Scientist: The target is a signal transducing protein from Chryseobacterium: MITYLAVLKKDINFKKLEALLKSKNIKLASHYKTIGVVKLESSIPVSESEFQEYFISVEEEKDNLTI

Our starting nanobody, numbered sequentially along its chain, is: EVQLVESGGGVVQPGGSLRLSCAASGFTFRRYRMYWYRQAAGIERELIASINKHGETNYVDSVKGRFTISRDNSENTMYLQMNSLRAEDTGLYYCAKLNTNGRHQPDPDEEGMFVWGQGTLVTVSS

Co-folded model of the target and the binder:
Amino acid sequence: MITYLAVLKKDINFKKLEALLKSKNIKLASHYKTIGVVKLESSIPVSESEFQEYFISVEEEKDNLTI
Amino acid sequence: EVQLVESGGGVVQPGGSLRLSCAASGFTFRRYRMYWYRQAAGIERELIASINKHGETNYVDSVKGRFTISRDNSENTMYLQMNSLRAEDTGLYYCAKLNTNGRHQPDPDEEGMFVWGQGTLVTVSS
């Protein structure tokens, strides 16, 4: 299970995003509406290119710190 | 500690220009996507631009063609060049970095998902 933080584009159709995520078996774990961020949980890698209509960026949330 | 410090805000006439800077410290700047947000009075913070580690940019439609985000990794500094400024561009401008460190577990509904600067005020007035 991989956790991602994704920054939403402005004025996206959130209902369509939810349907797309569900169709790809990606869990929408949290929606931080004030800052336009979603937390996603997926057993398969999530790529930015798949969601270019919805996300500015997709970054993996990691358990360990990088030097 | 991670710190972001914005500067370059001020008062400018409509059609004018300003260049904002974001000085970063406490992390490996060149490895992270950086964001500019703004907040007008009575409105939630609005993402306006981002730039990834490779220099690839993204803008919201309201600023496309007028604003240019850039970065200088040797100076640990991000910039926002703002041209053709309008009254609706008035607000506090924040630079931001996503907080991807798992030890800082985010509050579900808070801005703890980002590390923020203190903001720099831009006022566009005639």
């Amino acid at each position: 299970m991989i956790t991602y933080l994704a920054v939403l584009k402005k004025d996206i159709n959130f209902k369509k995003l939810e349907a797309l995520l569900k169709s790809k078996n990606i869990k929408l774990a949290s929606h931080y509406k004030t800052i336009g961020v979603v937390k996603l949980e997926s057993s398969i890698p999530v790529s930015e290119s798949e969601f270019q209509e919805y996300f500015i960026s997709v970054e993996e949330e990691k358990d360990n710190l990088t030097i | 500690e991670v710190q972001l410090v914005e500067s370059g805000g001020g008062v400018v006439q409509p059609g004018g220009s300003l260049r904002l800077s974001c000085a970063a410290s406490g992390f490996t700047f060149r490895r992270y996507r950086m964001y500019w947000y703004r907040q007008a009075a009575g409105i939630e913070r609005e993402l306006i631009a981002s730039i990834n580690k490779h220099g690839e940019t993204n803008y919201v439609d309201s600023v496309k063609g007028r604003f240019t985000i850039s970065r200088d990794n040797s100076e640990n500094t991000m910039y926002l060049q703002m041209n053709s400024l309008r009254a609706e561009d008035t607000g506090l401008y924040y630079c931001a970095k996503l907080n991807t460190n798992g030890r800082h577990q985010p509050d579900p509904d808070e801005e703890g998902m980002f590390v923020w600067g203190q903001g720099t005020l831009v006022t566009v007035s005639s």

Colleague: All structures and binding outcomes here are computed predictions, not measurements.

Scientist: What comes of changing binder asparagine 58 to tyrosine and histidine 104 to glycine?

Colleague: That variant comes out far ahead in the prediction and becomes the working design. In CDR2, Asn58 touches only target Ile56, whereas Tyr58 also lies against Lys9 and hydrogen-bonds to the Lys10 backbone. The ring's reach probably helps, though the changes aren't separated. Neither residue at 104 makes a lasting contact.

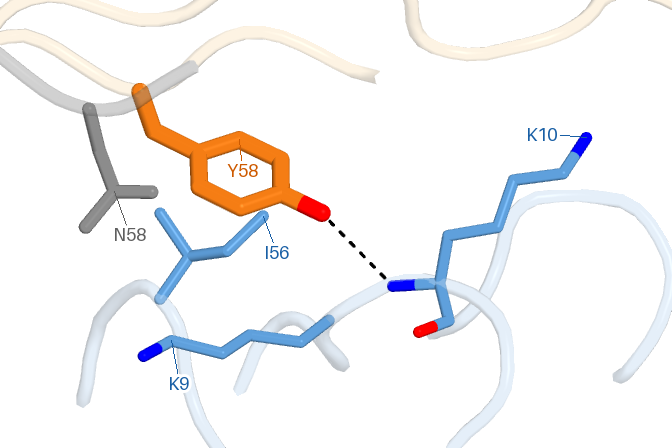
Asparagine 58 (gray) to tyrosine (orange), with target Lys9, Lys10 and Ile56 (blue). Here and below, any dashes link polar atoms that lie close in one sampled model; some don't hold up in repeat predictions, and the text doesn't count them.

Scientist: And arginine 33 to threonine, glycine 102 to arginine and glutamate 110 to aspartate?

Colleague: Together they are predicted to stabilize the complex, and all carry forward. Arg102 adds a possibly useful salt bridge to target Glu61, despite nearby positive Lys39. Thr33 keeps target Ser57 but loses Ile56, while Asp110 preserves glutamate's contacts with target Tyr32 through Ile35.

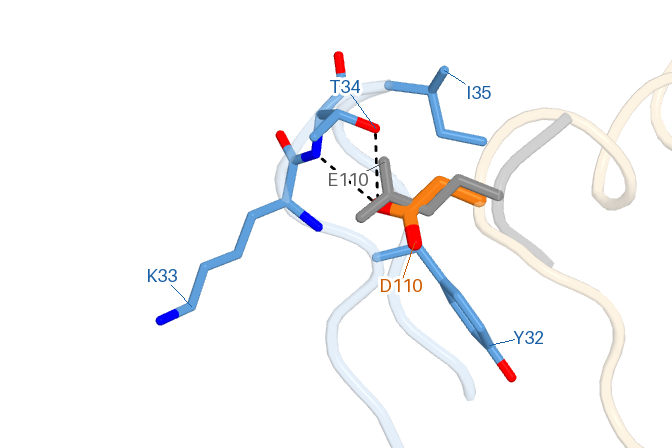
Glutamate 110 to aspartate, with target Tyr32, Lys33, Thr34 and Ile35.

Scientist: What about arginine 103 to proline with aspartate 107 to glutamate?

Colleague: This comes out ahead and is the new working design. Glu107 retains the hydrogen bond to target Tyr32 and salt bridge to Lys39. Pro103 gives up bonds to target Lys62 and Asp63, but binder Thr100 gains contact with target Leu5 and Glu60. Proline may favorably restrict the CDR3 loop.

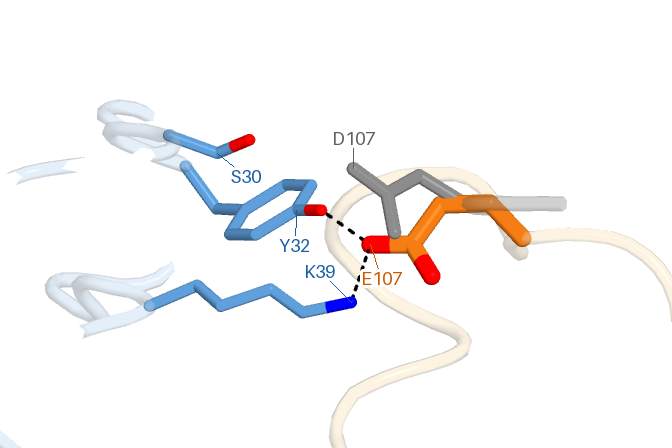
Aspartate 107 to glutamate, with target Ser30, Tyr32 and Lys39.

Scientist: Proline 106 to glutamate, aspartate 110 to glutamate and methionine 113 to alanine?

Colleague: The variant falls behind the working design. Met113 rests against target Leu5, Tyr32 and Val37, while alanine reaches only Tyr32, so lost hydrophobic packing is a plausible cause. Glu110 holds less of the target loop, and position 106 stays unengaged.

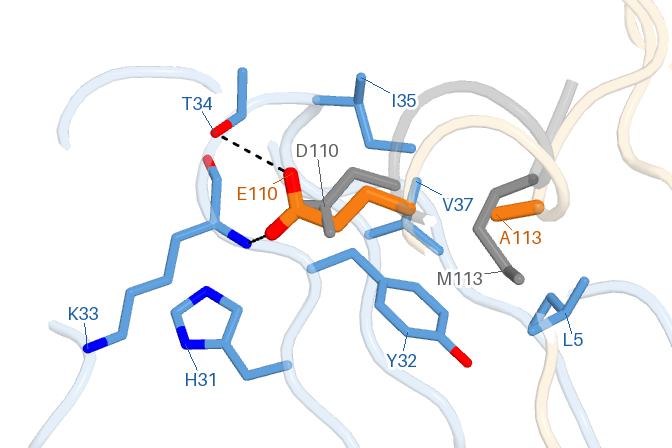
Aspartate 110 to glutamate and methionine 113 to alanine, with target Leu5, Tyr32, Thr34 and Val37.

Scientist: How about glutamate 107 to serine and methionine 113 to lysine?

Colleague: They are predicted to destabilize the complex. Ser107 loses the bonds to target Tyr32 and Lys39. Lys113 gains a salt bridge to target Glu61, but brings charge beside nonpolar Leu5 and Ile35, which may be costly.

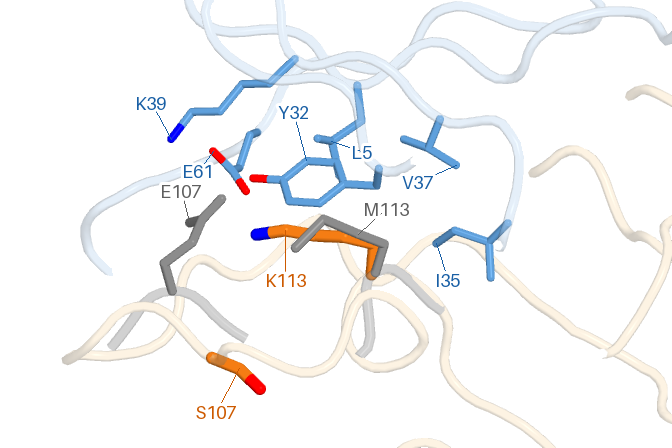
Methionine 113 to lysine and glutamate 107 to serine, with target Leu5, Tyr32, Lys39 and Glu61.

Scientist: Proline 103 to arginine with phenylalanine 114 to leucine?

Colleague: The prediction puts that behind. Phe114 spans target Val7, Ile35 and Val37; leucine meets just Ile35 and seems too small for this hydrophobic patch. Arg103 leans on target Asp63 without a salt bridge.

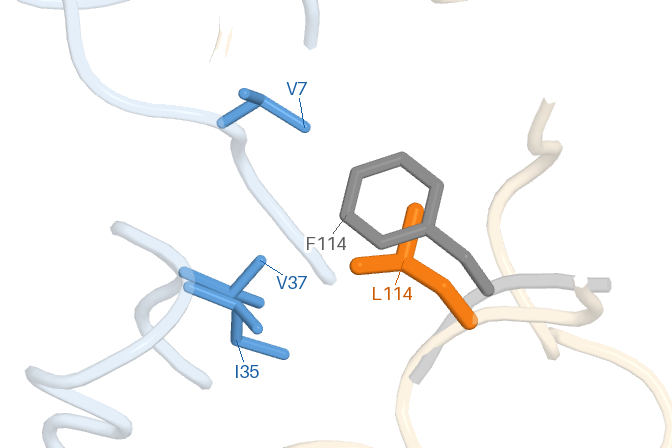
Phenylalanine 114 to leucine, with target Val7, Ile35 and Val37.

Scientist: And tyrosine 58 to threonine with proline 103 to tyrosine?

Colleague: It comes out far behind. Thr58 loses target Lys9 and Lys10 and only grazes Ile56. Tyr103 contacts target Asp63, which apparently cannot compensate.

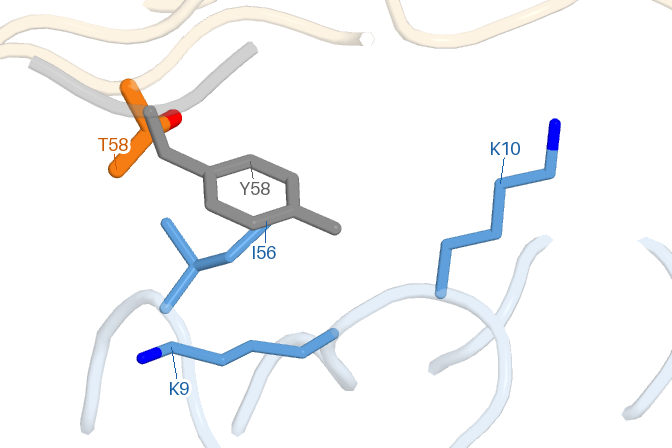
Tyrosine 58 to threonine, with target Lys9, Lys10 and Ile56.

Scientist: What do asparagine 99 to tyrosine and glycine 104 to threonine do?

Colleague: They destabilize the predicted complex. Their own contacts don't explain it: either residue at 99 merely brushes target Leu5, and Thr104 hardly reaches Asn64. Binder Thr100 and Met113 lose some packing, so the loop may shift.

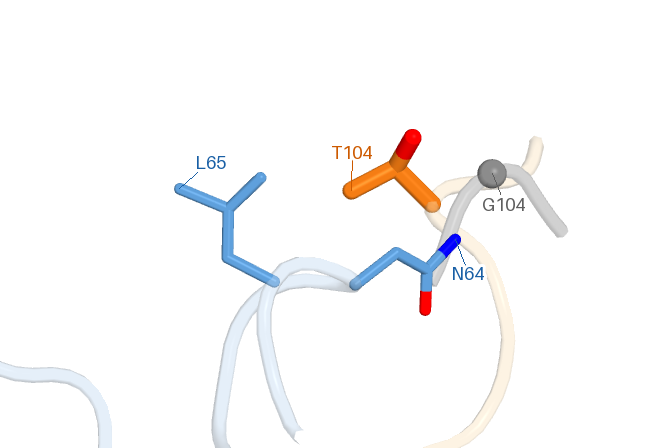
Glycine 104 to threonine, with target Asn64 and Leu65.

Scientist: Proline 106 to aspartate, glutamate 107 to proline and aspartate 110 to glutamate?

Colleague: That combination lands behind. Asp106 takes over the bonds to target Tyr32 and Lys39 that Pro107 cannot make, and Glu110 loses the hydrogen bond to the target Lys33 backbone. Packing also thins elsewhere, perhaps because moving the proline reshapes CDR3.

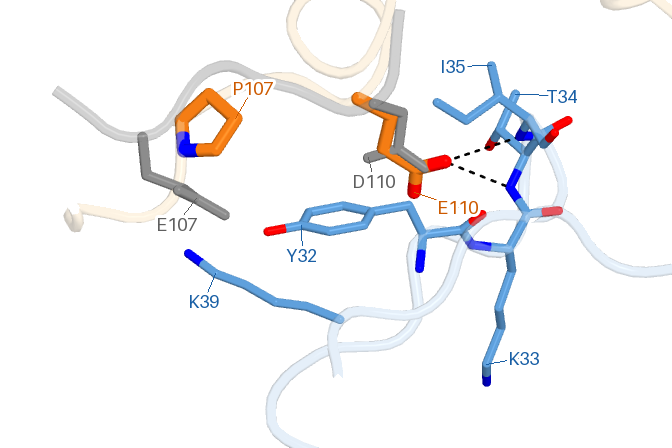
Aspartate 110 to glutamate and glutamate 107 to proline, with target Tyr32 through Ile35 and Lys39.

Scientist: How does proline 103 to arginine fare with proline 108 to phenylalanine?

Colleague: It trails in the prediction. Arg103 meets target Asp63, while Phe108 loses proline's faint touch on target Tyr32. These contacts explain little; the prolines may matter for loop shape.

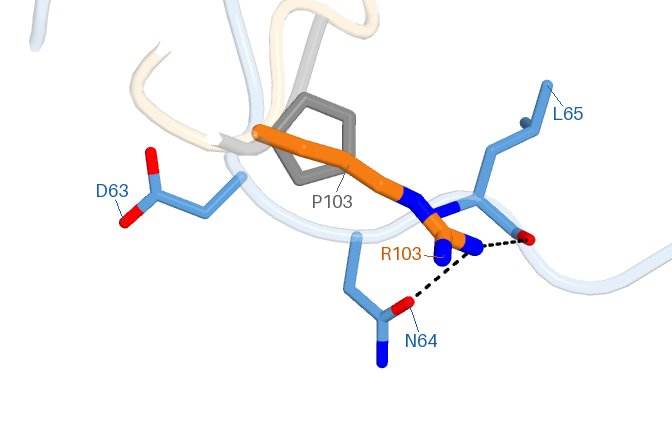
Proline 103 to arginine, with target Asp63, Asn64 and Leu65.

Scientist: Tyrosine 35 to leucine, tyrosine 58 to methionine and proline 103 to threonine?

Colleague: A large destabilization is predicted. Leu35 loses the hydrogen bond to target Ser57 and scarcely reaches Val7. Met58 retains only a glancing contact with target Ile56, and Thr103 has no steady partner. Hydrophobicity alone seems a poor substitute for the tyrosines' rings and hydroxyls.

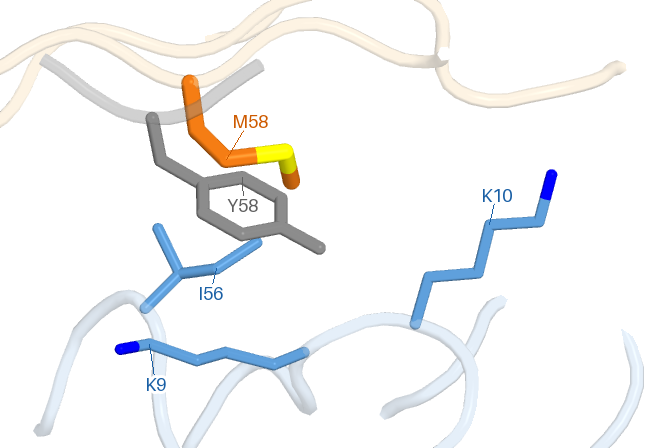
Tyrosine 58 to methionine, with target Lys9, Lys10 and Ile56.

Scientist: What about leucine 98 to tyrosine, proline 103 to lysine and glycine 104 to glutamine?

Colleague: This variant comes out far behind. Tyr98 keeps leucine's contacts with target Leu5, Val7 and Glu59, adding hydrogen bonds to the Leu5–Val7 backbone and Ser57. Lys103 forms a salt bridge with target Asp63, and Gln104 stays free. However, binder Thr100 loses its packing and its backbone bond to target Lys62, so the new contacts may come at the expense of the loop's fit.

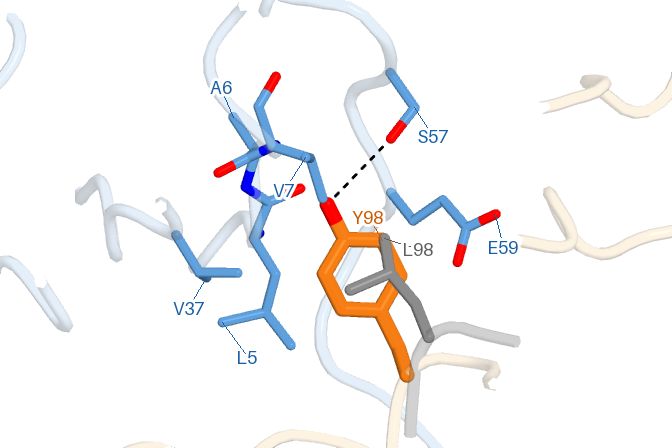
Leucine 98 to tyrosine, with target Leu5, Ala6, Val7, Ser57 and Glu59.

Scientist: And tyrosine 35 to phenylalanine with leucine 98 to valine?

Colleague: The pair is predicted to destabilize the complex. Phe35 keeps target Val7 and adds Ile56, but has no hydroxyl for Ser57. The shorter Val98 no longer reaches target Val7. Either loss could matter.

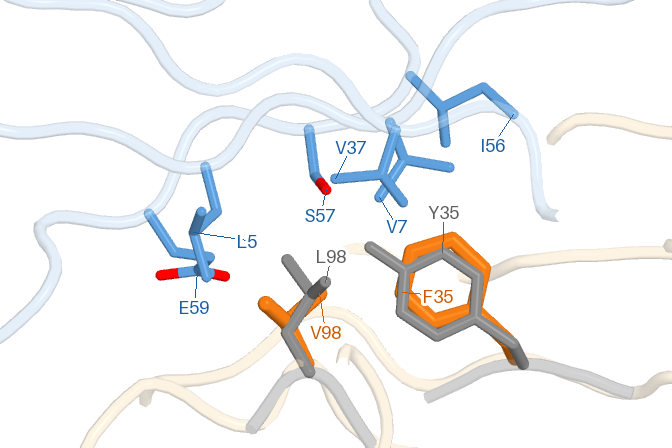
Leucine 98 to valine and tyrosine 35 to phenylalanine, with target Leu5, Val7, Ile56, Ser57 and Glu59.

Scientist: Tyrosine 58 to alanine and arginine 102 to aspartate?

Colleague: That falls far behind. The nanobody cannot be placed reliably, so its new contacts are unknown. Plausibly, alanine forfeits the ring's packing on target Lys9 and Ile56, while aspartate repels Arg102's former partner, target Glu61.

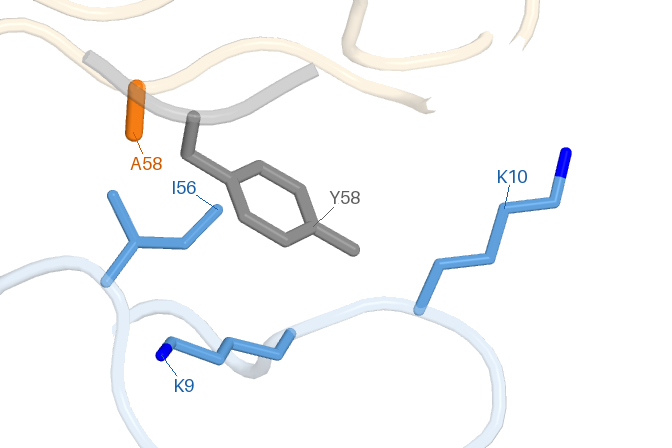
Tyrosine 58 to alanine, with target Lys9, Lys10 and Ile56.

Scientist: How about proline 103 to glutamine and aspartate 110 to threonine?

Colleague: It comes out about level, so the working design stays. Gln103 loses proline's light touch on target Asp63. Thr110 still sits against target Tyr32 and Ile35 but drops the hydrogen bonds to Lys33 and Thr34, suggesting that neither those bonds nor Pro103 is essential.

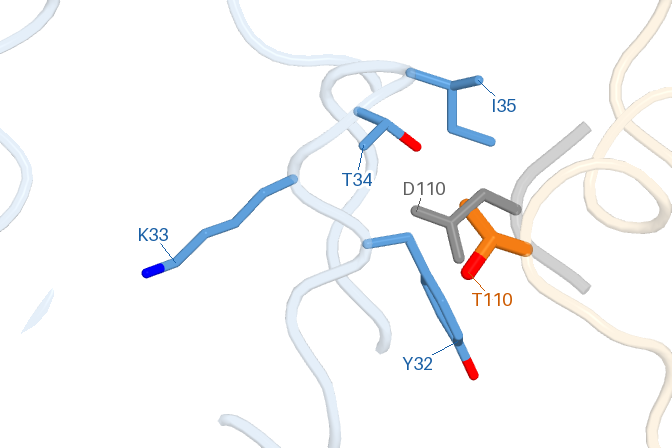
Aspartate 110 to threonine, with target Tyr32, Lys33, Thr34 and Ile35.

Scientist: And the binder's tyrosine 32 to asparagine, serine 50 to proline and aspartate 110 to serine?

Colleague: They are predicted to destabilize the complex greatly. Position 32 hardly meets target Glu59 either way, and Ser110 keeps only target Ile35. Pro50 presses closer to target Ile56, but binder Tyr58 loses its hydrogen bond to target Lys10. Proline may distort CDR2, though no single change is isolated.

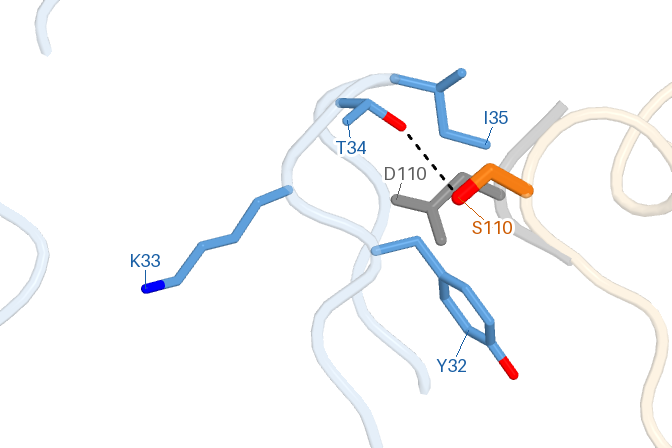
Aspartate 110 to serine, with target Tyr32, Lys33, Thr34 and Ile35.

Scientist: Which design is best overall?

Colleague: The third variant, carrying Thr33, Tyr58, Arg102, Pro103, Gly104, Glu107 and Asp110, is far ahead of the start, with a confidently predicted interface: EVQLVESGGGVVQPGGSLRLSCAASGFTFRRYTMYWYRQAAGIERELIASINKHGETYYVDSVKGRFTISRDNSENTMYLQMNSLRAEDTGLYYCAKLNTNRPGQPEPDDEGMFVWGQGTLVTVSS

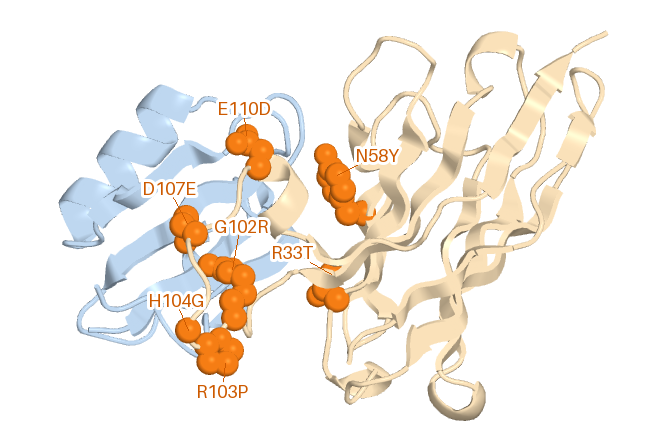
The final complex, with the target pale blue, the binder pale orange and side chains that differ from the start as orange spheres.

Scientist: So what does this target want from a binder?

Colleague: The predictions favor hydrophobic Leu98, Met113 and Phe114 covering target Leu5, Val7, Ile35 and Val37. They favor tyrosines at binder positions 58 and 35, which combine packing with hydrogen bonds to the target's Lys10 backbone and Ser57. Around these, Glu107 pairs with target Lys39 and Arg102 with target Glu61, while aspartate or threonine at 110 rests against target Tyr32 and Ile35.

Because the changes come in groups, individual roles remain inferences. Still, the predictions argue against replacing either tyrosine, shrinking or charging the hydrophobic residues, putting a bulky ring at 98, or disturbing the prolines at 106 and 108.